Scientist: The target is a bacterial aspartate ammonia-lyase, possibly a single domain: MISKTTLLGAAGEHYVMAQLLTRGLIAALAPQGVPNLDIVVSDIEGRRQFGVQVKSRQNRGSDGGWHMGEKHETIAAPSLFYCFVDFGDIGETVPVCYILPSETVAKVIRETHQAWLSRPGRLGQVRNNSKLRRLVPDYSSAYAPDPPVYALGWLDPYREAWHLLPSPDDASD

The starting minibinder is: QKKILDTPEEILKAVRKIRKSGKYNPDSISYIIYNFARQISIGDELYDLFEKNSDNKEIVEKILETMVKELLKLIKKQ

Structure prediction before any mutation:
Amino acid sequence: MISKTTLLGAAGEHYVMAQLLTRGLIAALAPQGVPNLDIVVSDIEGRRQFGVQVKSRQNRGSDGGWHMGEKHETIAAPSLFYCFVDFGDIGETVPVCYILPSETVAKVIRETHQAWLSRPGRLGQVRNNSKLRRLVPDYSSAYAPDPPVYALGWLDPYREAWHLLPSPDDASD
Amino acid sequence: QKKILDTPEEILKAVRKIRKSGKYNPDSISYIIYNFARQISIGDELYDLFEKNSDNKEIVEKILETMVKELLKLIKKQ
Repeated sequence: MISKTTLLGAAGEHYVMAQLLTRGLIAALAPQGVPNLDIVVSDIEGRRQFGVQVKSRQNRGSDGGWHMGEKHETIAAPSLFYCFVDFGDIGETVPVCYILPSETVAKVIRETHQAWLSRPGRLGQVRNNSKLRRLVPDYSSAYAPDPPVYALGWLDPYREAWHLLPSPDDASD
Repeated sequence: QKKILDTPEEILKAVRKIRKSGKYNPDSISYIIYNFARQISIGDELYDLFEKNSDNKEIVEKILETMVKELLKLIKKQ
């Protein structure tokens, strides 16, 4: 049985594959069932290899973020990157990709969850340490009443940041 | 307009709004379950069920109904 969420994820993977290929990189989907890695990438000369994990969303009213899990707090490697795809309104908008190092994503998700967990609810309600996480463009609510960290705008430097991916020039020798 | 789903009452209002509209937007429902799970431990299991069944309206409605029941229990304990 195939859900619409599974199809959107596959669409995101193929969209990112196309973006990598048009930038002159060899890109292949990882085998089904491989955890934490969706695309294997290499330059055409085989000098630099890296992995990409793809997260997809469409614009259907929420905090504007992507679903993540507790495991993403610990998935961090220099050669592993995330690409968060925002399809917007499918058929009406051009998808937008945010490219982040996995170490950055792990840090942000860990810190923002702990910040939220360490504070009482707005009305003093109890907080449950769920395994669910979100990567969001504005984490201000996780820090209230303290000054926000990762406030609106923190994600902007990663918008279409394909230059953050390793290139053959980085692999001197 | 961004809505904060911090209290059980706010989450309940959001669930009821989706049920009334009949528009079962997966991103909206995922966000509601996320905030629900941050207060009620069965929320992690409900999310797993939703992820596998997000376009099955009967299953999604049962998930929403379960959330309503659990939120009402939590509200009554306050």

Where do they meet?

Colleague: The binder's second and third helices lie against target Arg60 to His67 and Asn128 to Arg134, while its N-terminal region meets the target loop from Arg122 to Arg127. All structures and outcomes here are computed predictions, not laboratory measurements.

Scientist: Each step alters the running best, initially the starting binder. What about phenylalanine in place of Tyr34, lysine in place of Arg38 and glutamate in place of Asp55?

Colleague: Tyr34 rests on target Leu132, Arg133 and Arg134, Arg38 touches target Trp116 and shares a backbone hydrogen bond with Asn128, and Asp55 meets target Ser3. Computed binding goes down. All these contacts persist, leaving the drop unexplained.

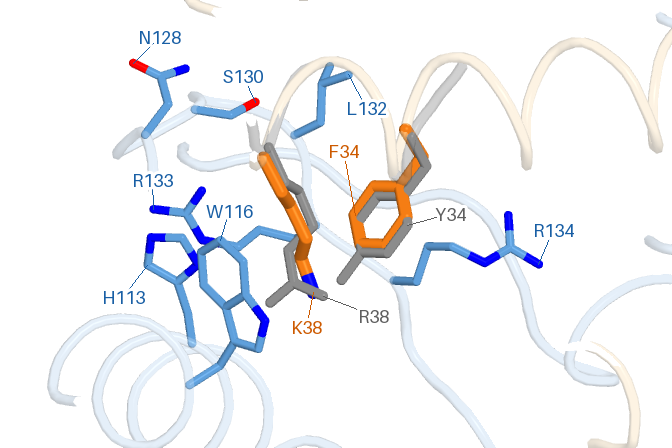
Binder Lys38 and Phe34 (orange, old side chains gray) with target Trp116 and Leu132 to Arg134 (blue). The close-ups each come from a single predicted structure, whose polar contacts are dashed; the discussion ignores those that don't recur across predictions.

Scientist: Glycine in place of Ser30, and lysine in place of Tyr34?

Colleague: Ser30 hydrogen-bonds to target His67, and Tyr34 covers the target's Leu132 strand. Predicted binding weakens sharply, with no reliable placement. Glycine may loosen the helix, and target arginines may repel lysine.

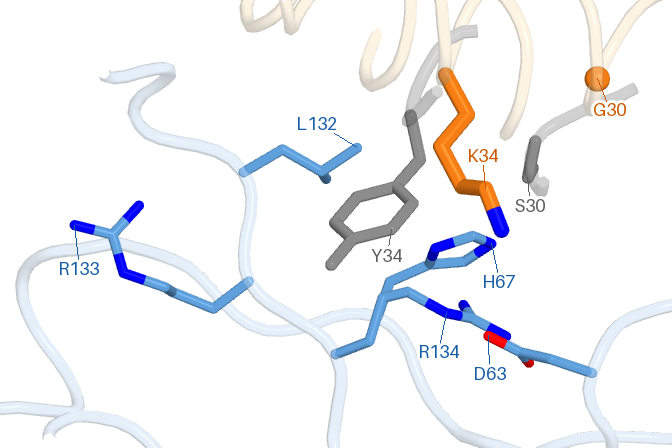
Binder Lys34 and Gly30 with target His67 and Arg134.

Scientist: Isoleucine in place of Arg38, and histidine in place of Gln39?

Colleague: Arg38 leans on target Trp116, while Gln39 grazes target Gln125, Val126 and Asn128. This is a much poorer predicted binder. Ile38 adds target Arg127 and His39 meets Gln125, so the contacts don't explain it.

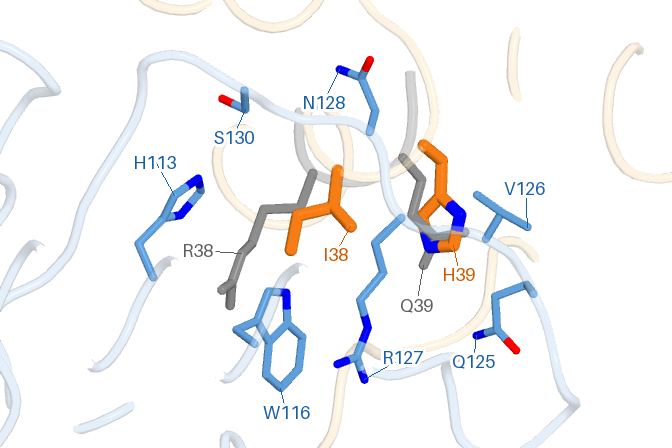
Binder Ile38 and His39 with target Trp116, Gln125 and Arg127.

Scientist: Threonine in place of Asp6, glutamate in place of Asp27 and valine in place of Asp44?

Colleague: Asp6 bonds with target Arg122, Gln125 and Arg127, Asp27 touches target Arg60, and Asp44 hydrogen-bonds to target Ser130 and Lys131. Computed binding falls steeply, and the pose is uncertain, perhaps because two polar anchors go.

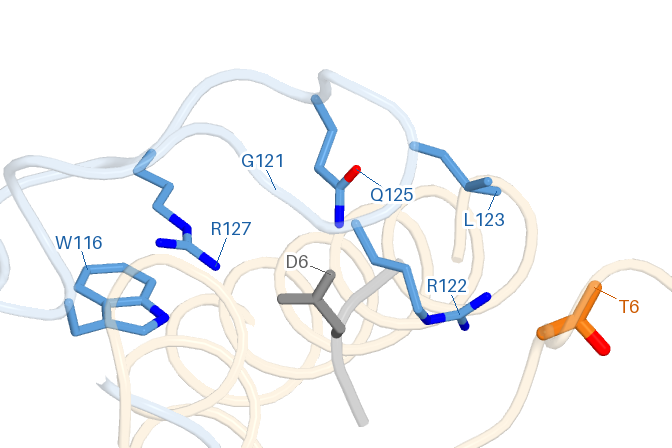
Binder Thr6, overlaid on the earlier pose, with target Arg122, Gln125 and Arg127.

Scientist: Tyrosine in place of Glu10, and asparagine in place of Tyr34?

Colleague: Glu10 forms a salt bridge with target Arg122, and Tyr34 lies on the target strand. The step is predicted to impair binding greatly. No clear pose emerges, possibly from losing charge pairing and aromatic packing together.

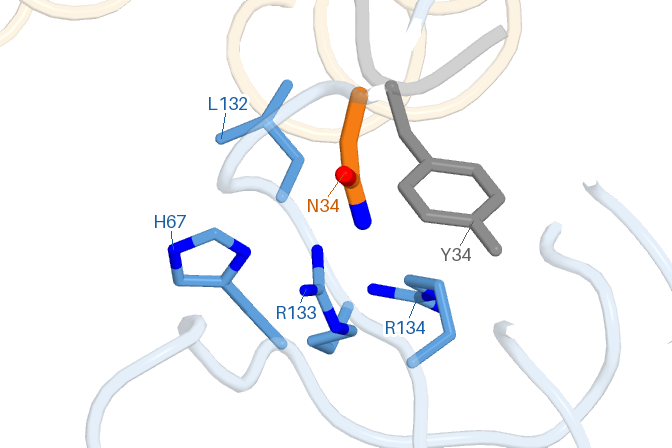
Binder Asn34 with target His67 and Leu132 to Arg134.

Scientist: Asparagine in place of Ser30, and tyrosine in place of Asp44?

Colleague: The originals hydrogen-bond to target His67 and Ser130, respectively. Predicted binding is far weaker, with no dependable docking. Larger side chains may crowd these spots.

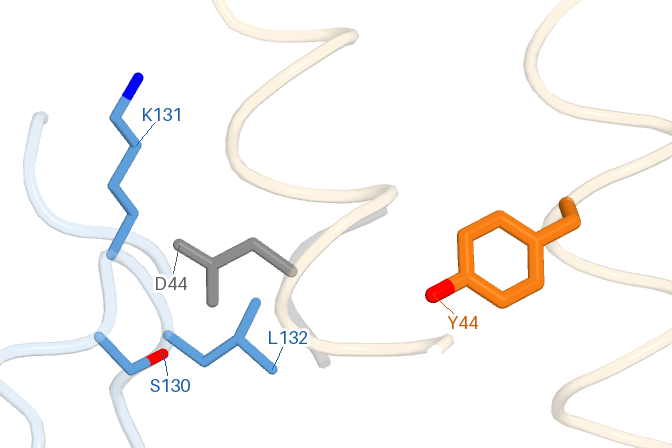
Binder Tyr44, overlaid on the earlier pose, with target Ser130 to Leu132.

Scientist: Asparagine in place of Asp6, and leucine in place of Glu10?

Colleague: These acids pair with target Arg127 and Arg122. Computed binding goes down sharply. Neither replacement holds a contact, and binder Thr7 leaves target Leu123, suggesting that this loop prefers negative partners.

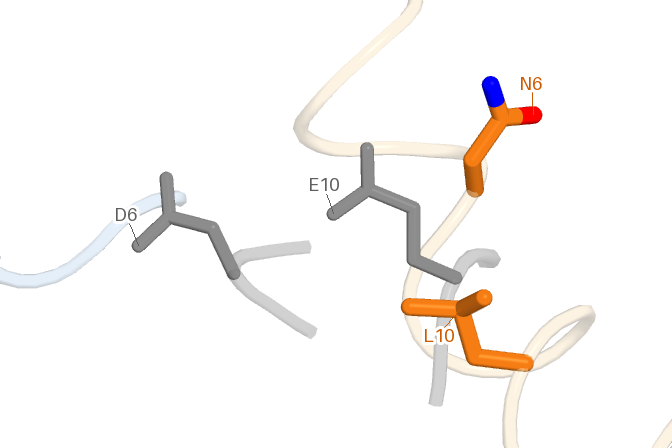
Binder Asn6 and Leu10, with the old binder overlaid on the new pose.

Scientist: Glutamate in place of Asp6, leucine in place of Ala37 and serine in place of Arg38?

Colleague: Asp6 holds the target's Arg122 loop, and the other two bond through their backbones to target Asn128. This is a far poorer predicted binder, without a trustworthy pose. Extra length at 6 or bulk at 37 may fit badly.

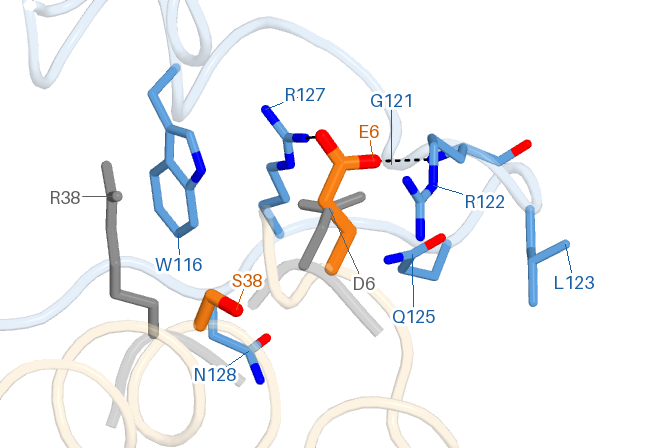
Binder Glu6 and Ser38 with target Trp116, Arg127 and Asn128.

Scientist: Lysine in place of Pro8, and phenylalanine in place of Asp27?

Colleague: Pro8 skims target Gln125, and Asp27 touches target Arg60. Predicted binding weakens greatly. Phe27 meets target Thr5, Leu8, Gln58 and Arg60, but the binder shifts and its Asp6 loses the Arg127 salt bridge, which may outweigh the new packing.

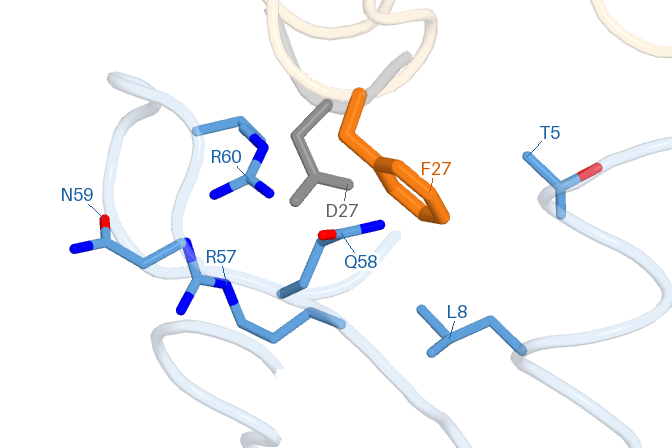
Binder Phe27 with target Thr5, Leu8, Gln58 and Arg60.

Scientist: Tyrosine in place of Gln39, and histidine in place of Ile40?

Colleague: Both originals brush target Asn128. Computed binding is essentially unchanged, so the running best stays. Tyr39 reaches target Trp116, Gln125 and Arg127, His40 remains peripheral, and binder Asp6 loses its salt bridge. Gains and losses may cancel.

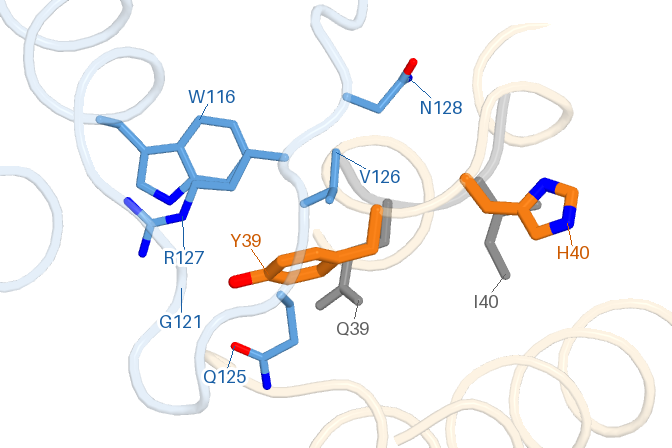
Binder Tyr39 and His40 with target Trp116, Gln125 and Asn128.

Scientist: Asparagine in place of Arg38, lysine in place of Ile40 and alanine in place of Asp44?

Colleague: On the target, Arg38 touches Trp116, Ile40 grazes Asn128, and Asp44 bonds to Ser130 and Lys131. The step is predicted to weaken binding. Contacts at 38 and 40 persist, but Ala44 loses the hydrogen bonds, a plausible cause.

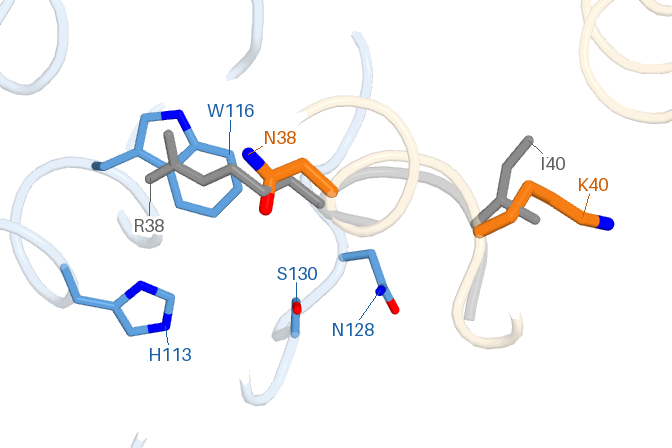
Binder Asn38 and Lys40 with target Trp116 and Asn128.

Scientist: Phenylalanine in place of Tyr34, and glutamine in place of Arg38?

Colleague: The originals rest on the target's Leu132 strand and Trp116. Computed binding goes down, though the contacts survive. The tyrosine hydroxyl may matter, but no step isolates it.

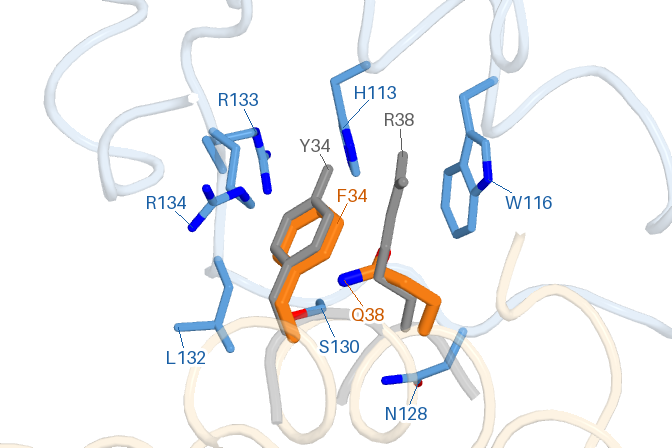
Binder Gln38 and Phe34 with target Trp116 and Arg133.

Scientist: Aspartate in place of Glu10, tryptophan in place of Arg38 and alanine in place of Asp55?

Colleague: The originals meet target Arg122, Trp116 and Ser3, respectively. Predicted binding drops steeply, leaving the placement unresolved. Aspartate may fall short, or tryptophan may be too bulky.

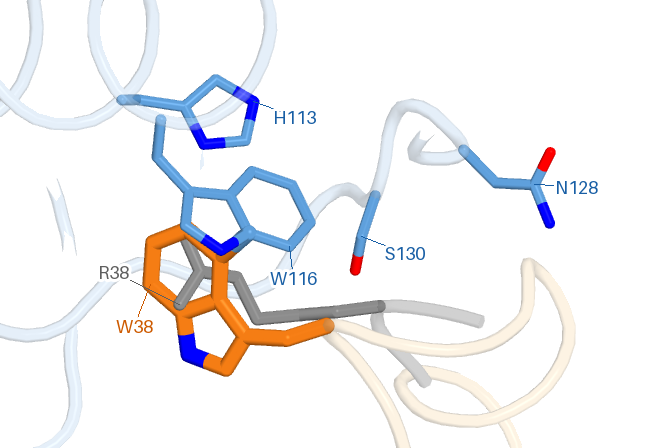
Binder Trp38 with target His113, Trp116 and Asn128.

Scientist: Histidine in place of Tyr34, and arginine in place of Lys52?

Colleague: Tyr34 covers the target strand, while Lys52 has no lasting contact. This is a much poorer predicted binder. His34 keeps the same neighbours and Arg52 stays free, so the contacts offer no explanation.

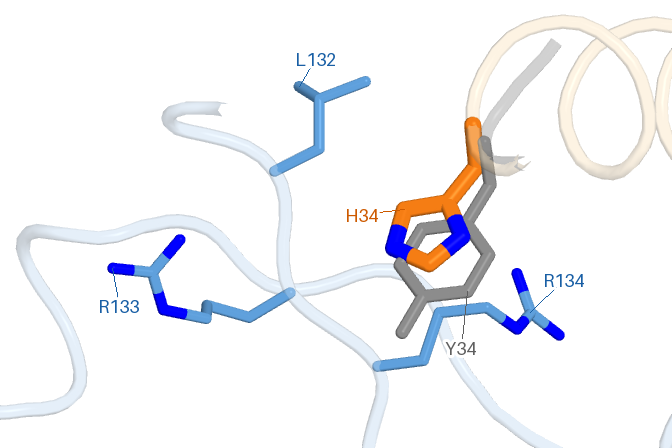
Binder His34 with target Leu132 to Arg134.

Scientist: Phenylalanine in place of Ser28, arginine in place of Ala37 and serine in place of Asp44?

Colleague: Ser28 hydrogen-bonds to the target backbone at Arg60 and Gly61, Ala37 to target Asn128, and Asp44 to target Ser130 and Lys131. Computed binding falls sharply, with no convincing pose. Adding positive charge while removing an acid probably suits this basic surface poorly.

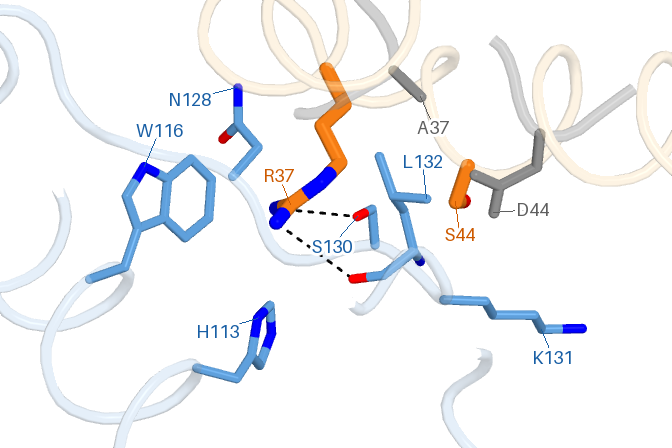
Binder Ser44 and Arg37 with target Asn128, Ser130 and Lys131.

Scientist: Lysine in place of Arg38, aspartate in place of Tyr47 and alanine in place of Lys52?

Colleague: Arg38 meets target Trp116, Tyr47 lies against target His67 and Leu132, and Lys52 is free. The step is predicted to impair binding. Lys38 keeps its contacts, and Asp47 hydrogen-bonds to His67 and touches Leu132, but probably covers less than a ring.

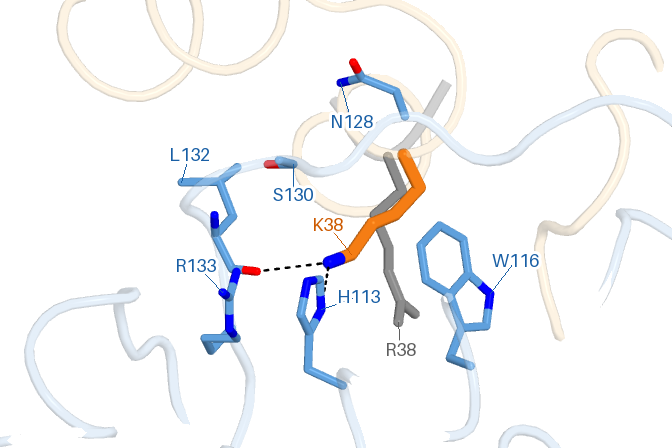
Binder Lys38 with target Trp116 and Asn128.

Scientist: Tyrosine in place of Ser28, and glycine in place of Arg38?

Colleague: Ser28 bonds to target Arg60 and Gly61, and Arg38 meets target Trp116 and Asn128. The pair is predicted to improve binding and joins the running best. Tyr28 spreads over target Arg60 to Ser62, while Gly38 loses Trp116 but keeps the Asn128 backbone bond. The ring's packing may help, though neither replacement is tested alone.

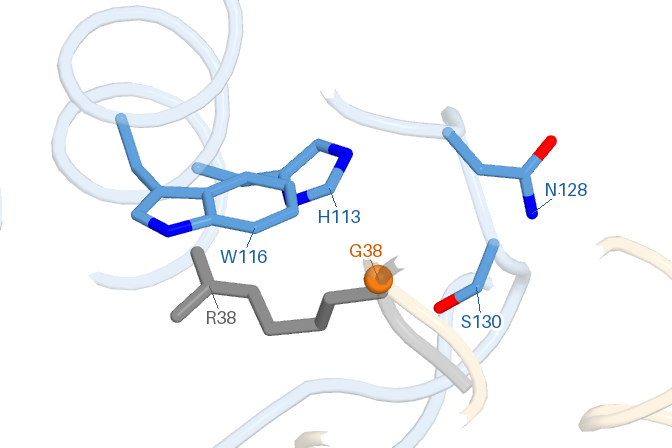
Binder Gly38 with target Trp116 and Asn128.

Scientist: Glutamate in place of Lys3, threonine in place of Ser54 and tyrosine in place of Asp55?

Colleague: Lys3 skims target Gly61 and Ser62, Ser54 grazes target Ser3 and Thr5, and Asp55 now hydrogen-bonds to the target backbone at Ser3 and Lys4. Computed binding goes up, and all three replacements are kept. Glu3 pairs backbones with target Ser62, Thr54 brushes target Thr6, and Tyr55 rests on Thr6 and bonds to target Leu7's backbone. Together they may secure the interface's edges.

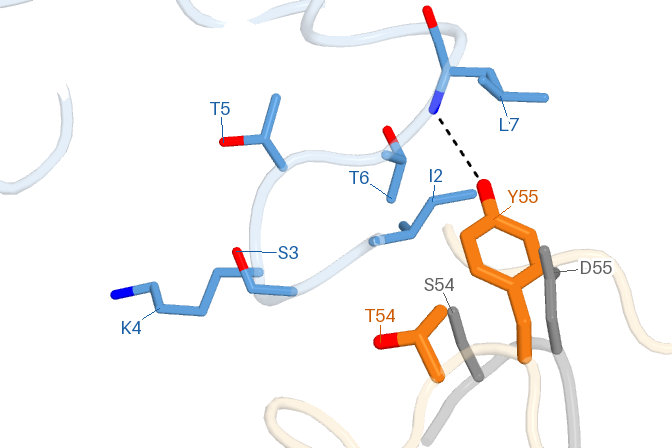
Binder Tyr55 and Thr54 with target Ser3 to Leu7.

Scientist: Which design is best overall?

Colleague: The best predicted binder carries Glu3, Tyr28, Gly38, Thr54 and Tyr55: QKEILDTPEEILKAVRKIRKSGKYNPDYISYIIYNFAGQISIGDELYDLFEKNTYNKEIVEKILETMVKELLKLIKKQ

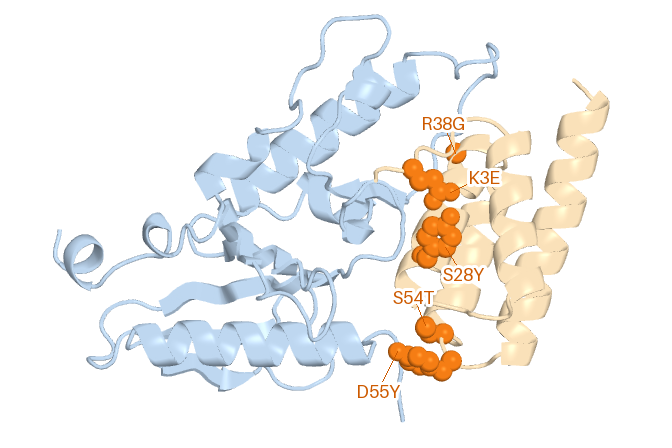
The final complex, with the target pale blue, the binder pale orange and the changed side chains as orange spheres.

Scientist: What does this target want from a binder?

Colleague: The predictions favor acids facing its basic loops: binder Asp6, Glu10 and Asp44 opposite target Arg127, Arg122 and Lys131. They favor tyrosine at 34 on the target's Leu132 strand and probably at 47 beside target His67. Binder Tyr31 packs there too, against target Arg134, but is never varied. Positions 37 and 38 hold target Asn128 through backbone bonds and can be small. Tyrosines at 28 and 55 and glutamate at 3 extend the interface, although their gains come only in groups.

The predictions disfavor removing those anchoring acids, replacing Tyr34 even with another ring, and changing Ser30, Ala37 or Asp27. Each of these cautions is an inference from combined replacements.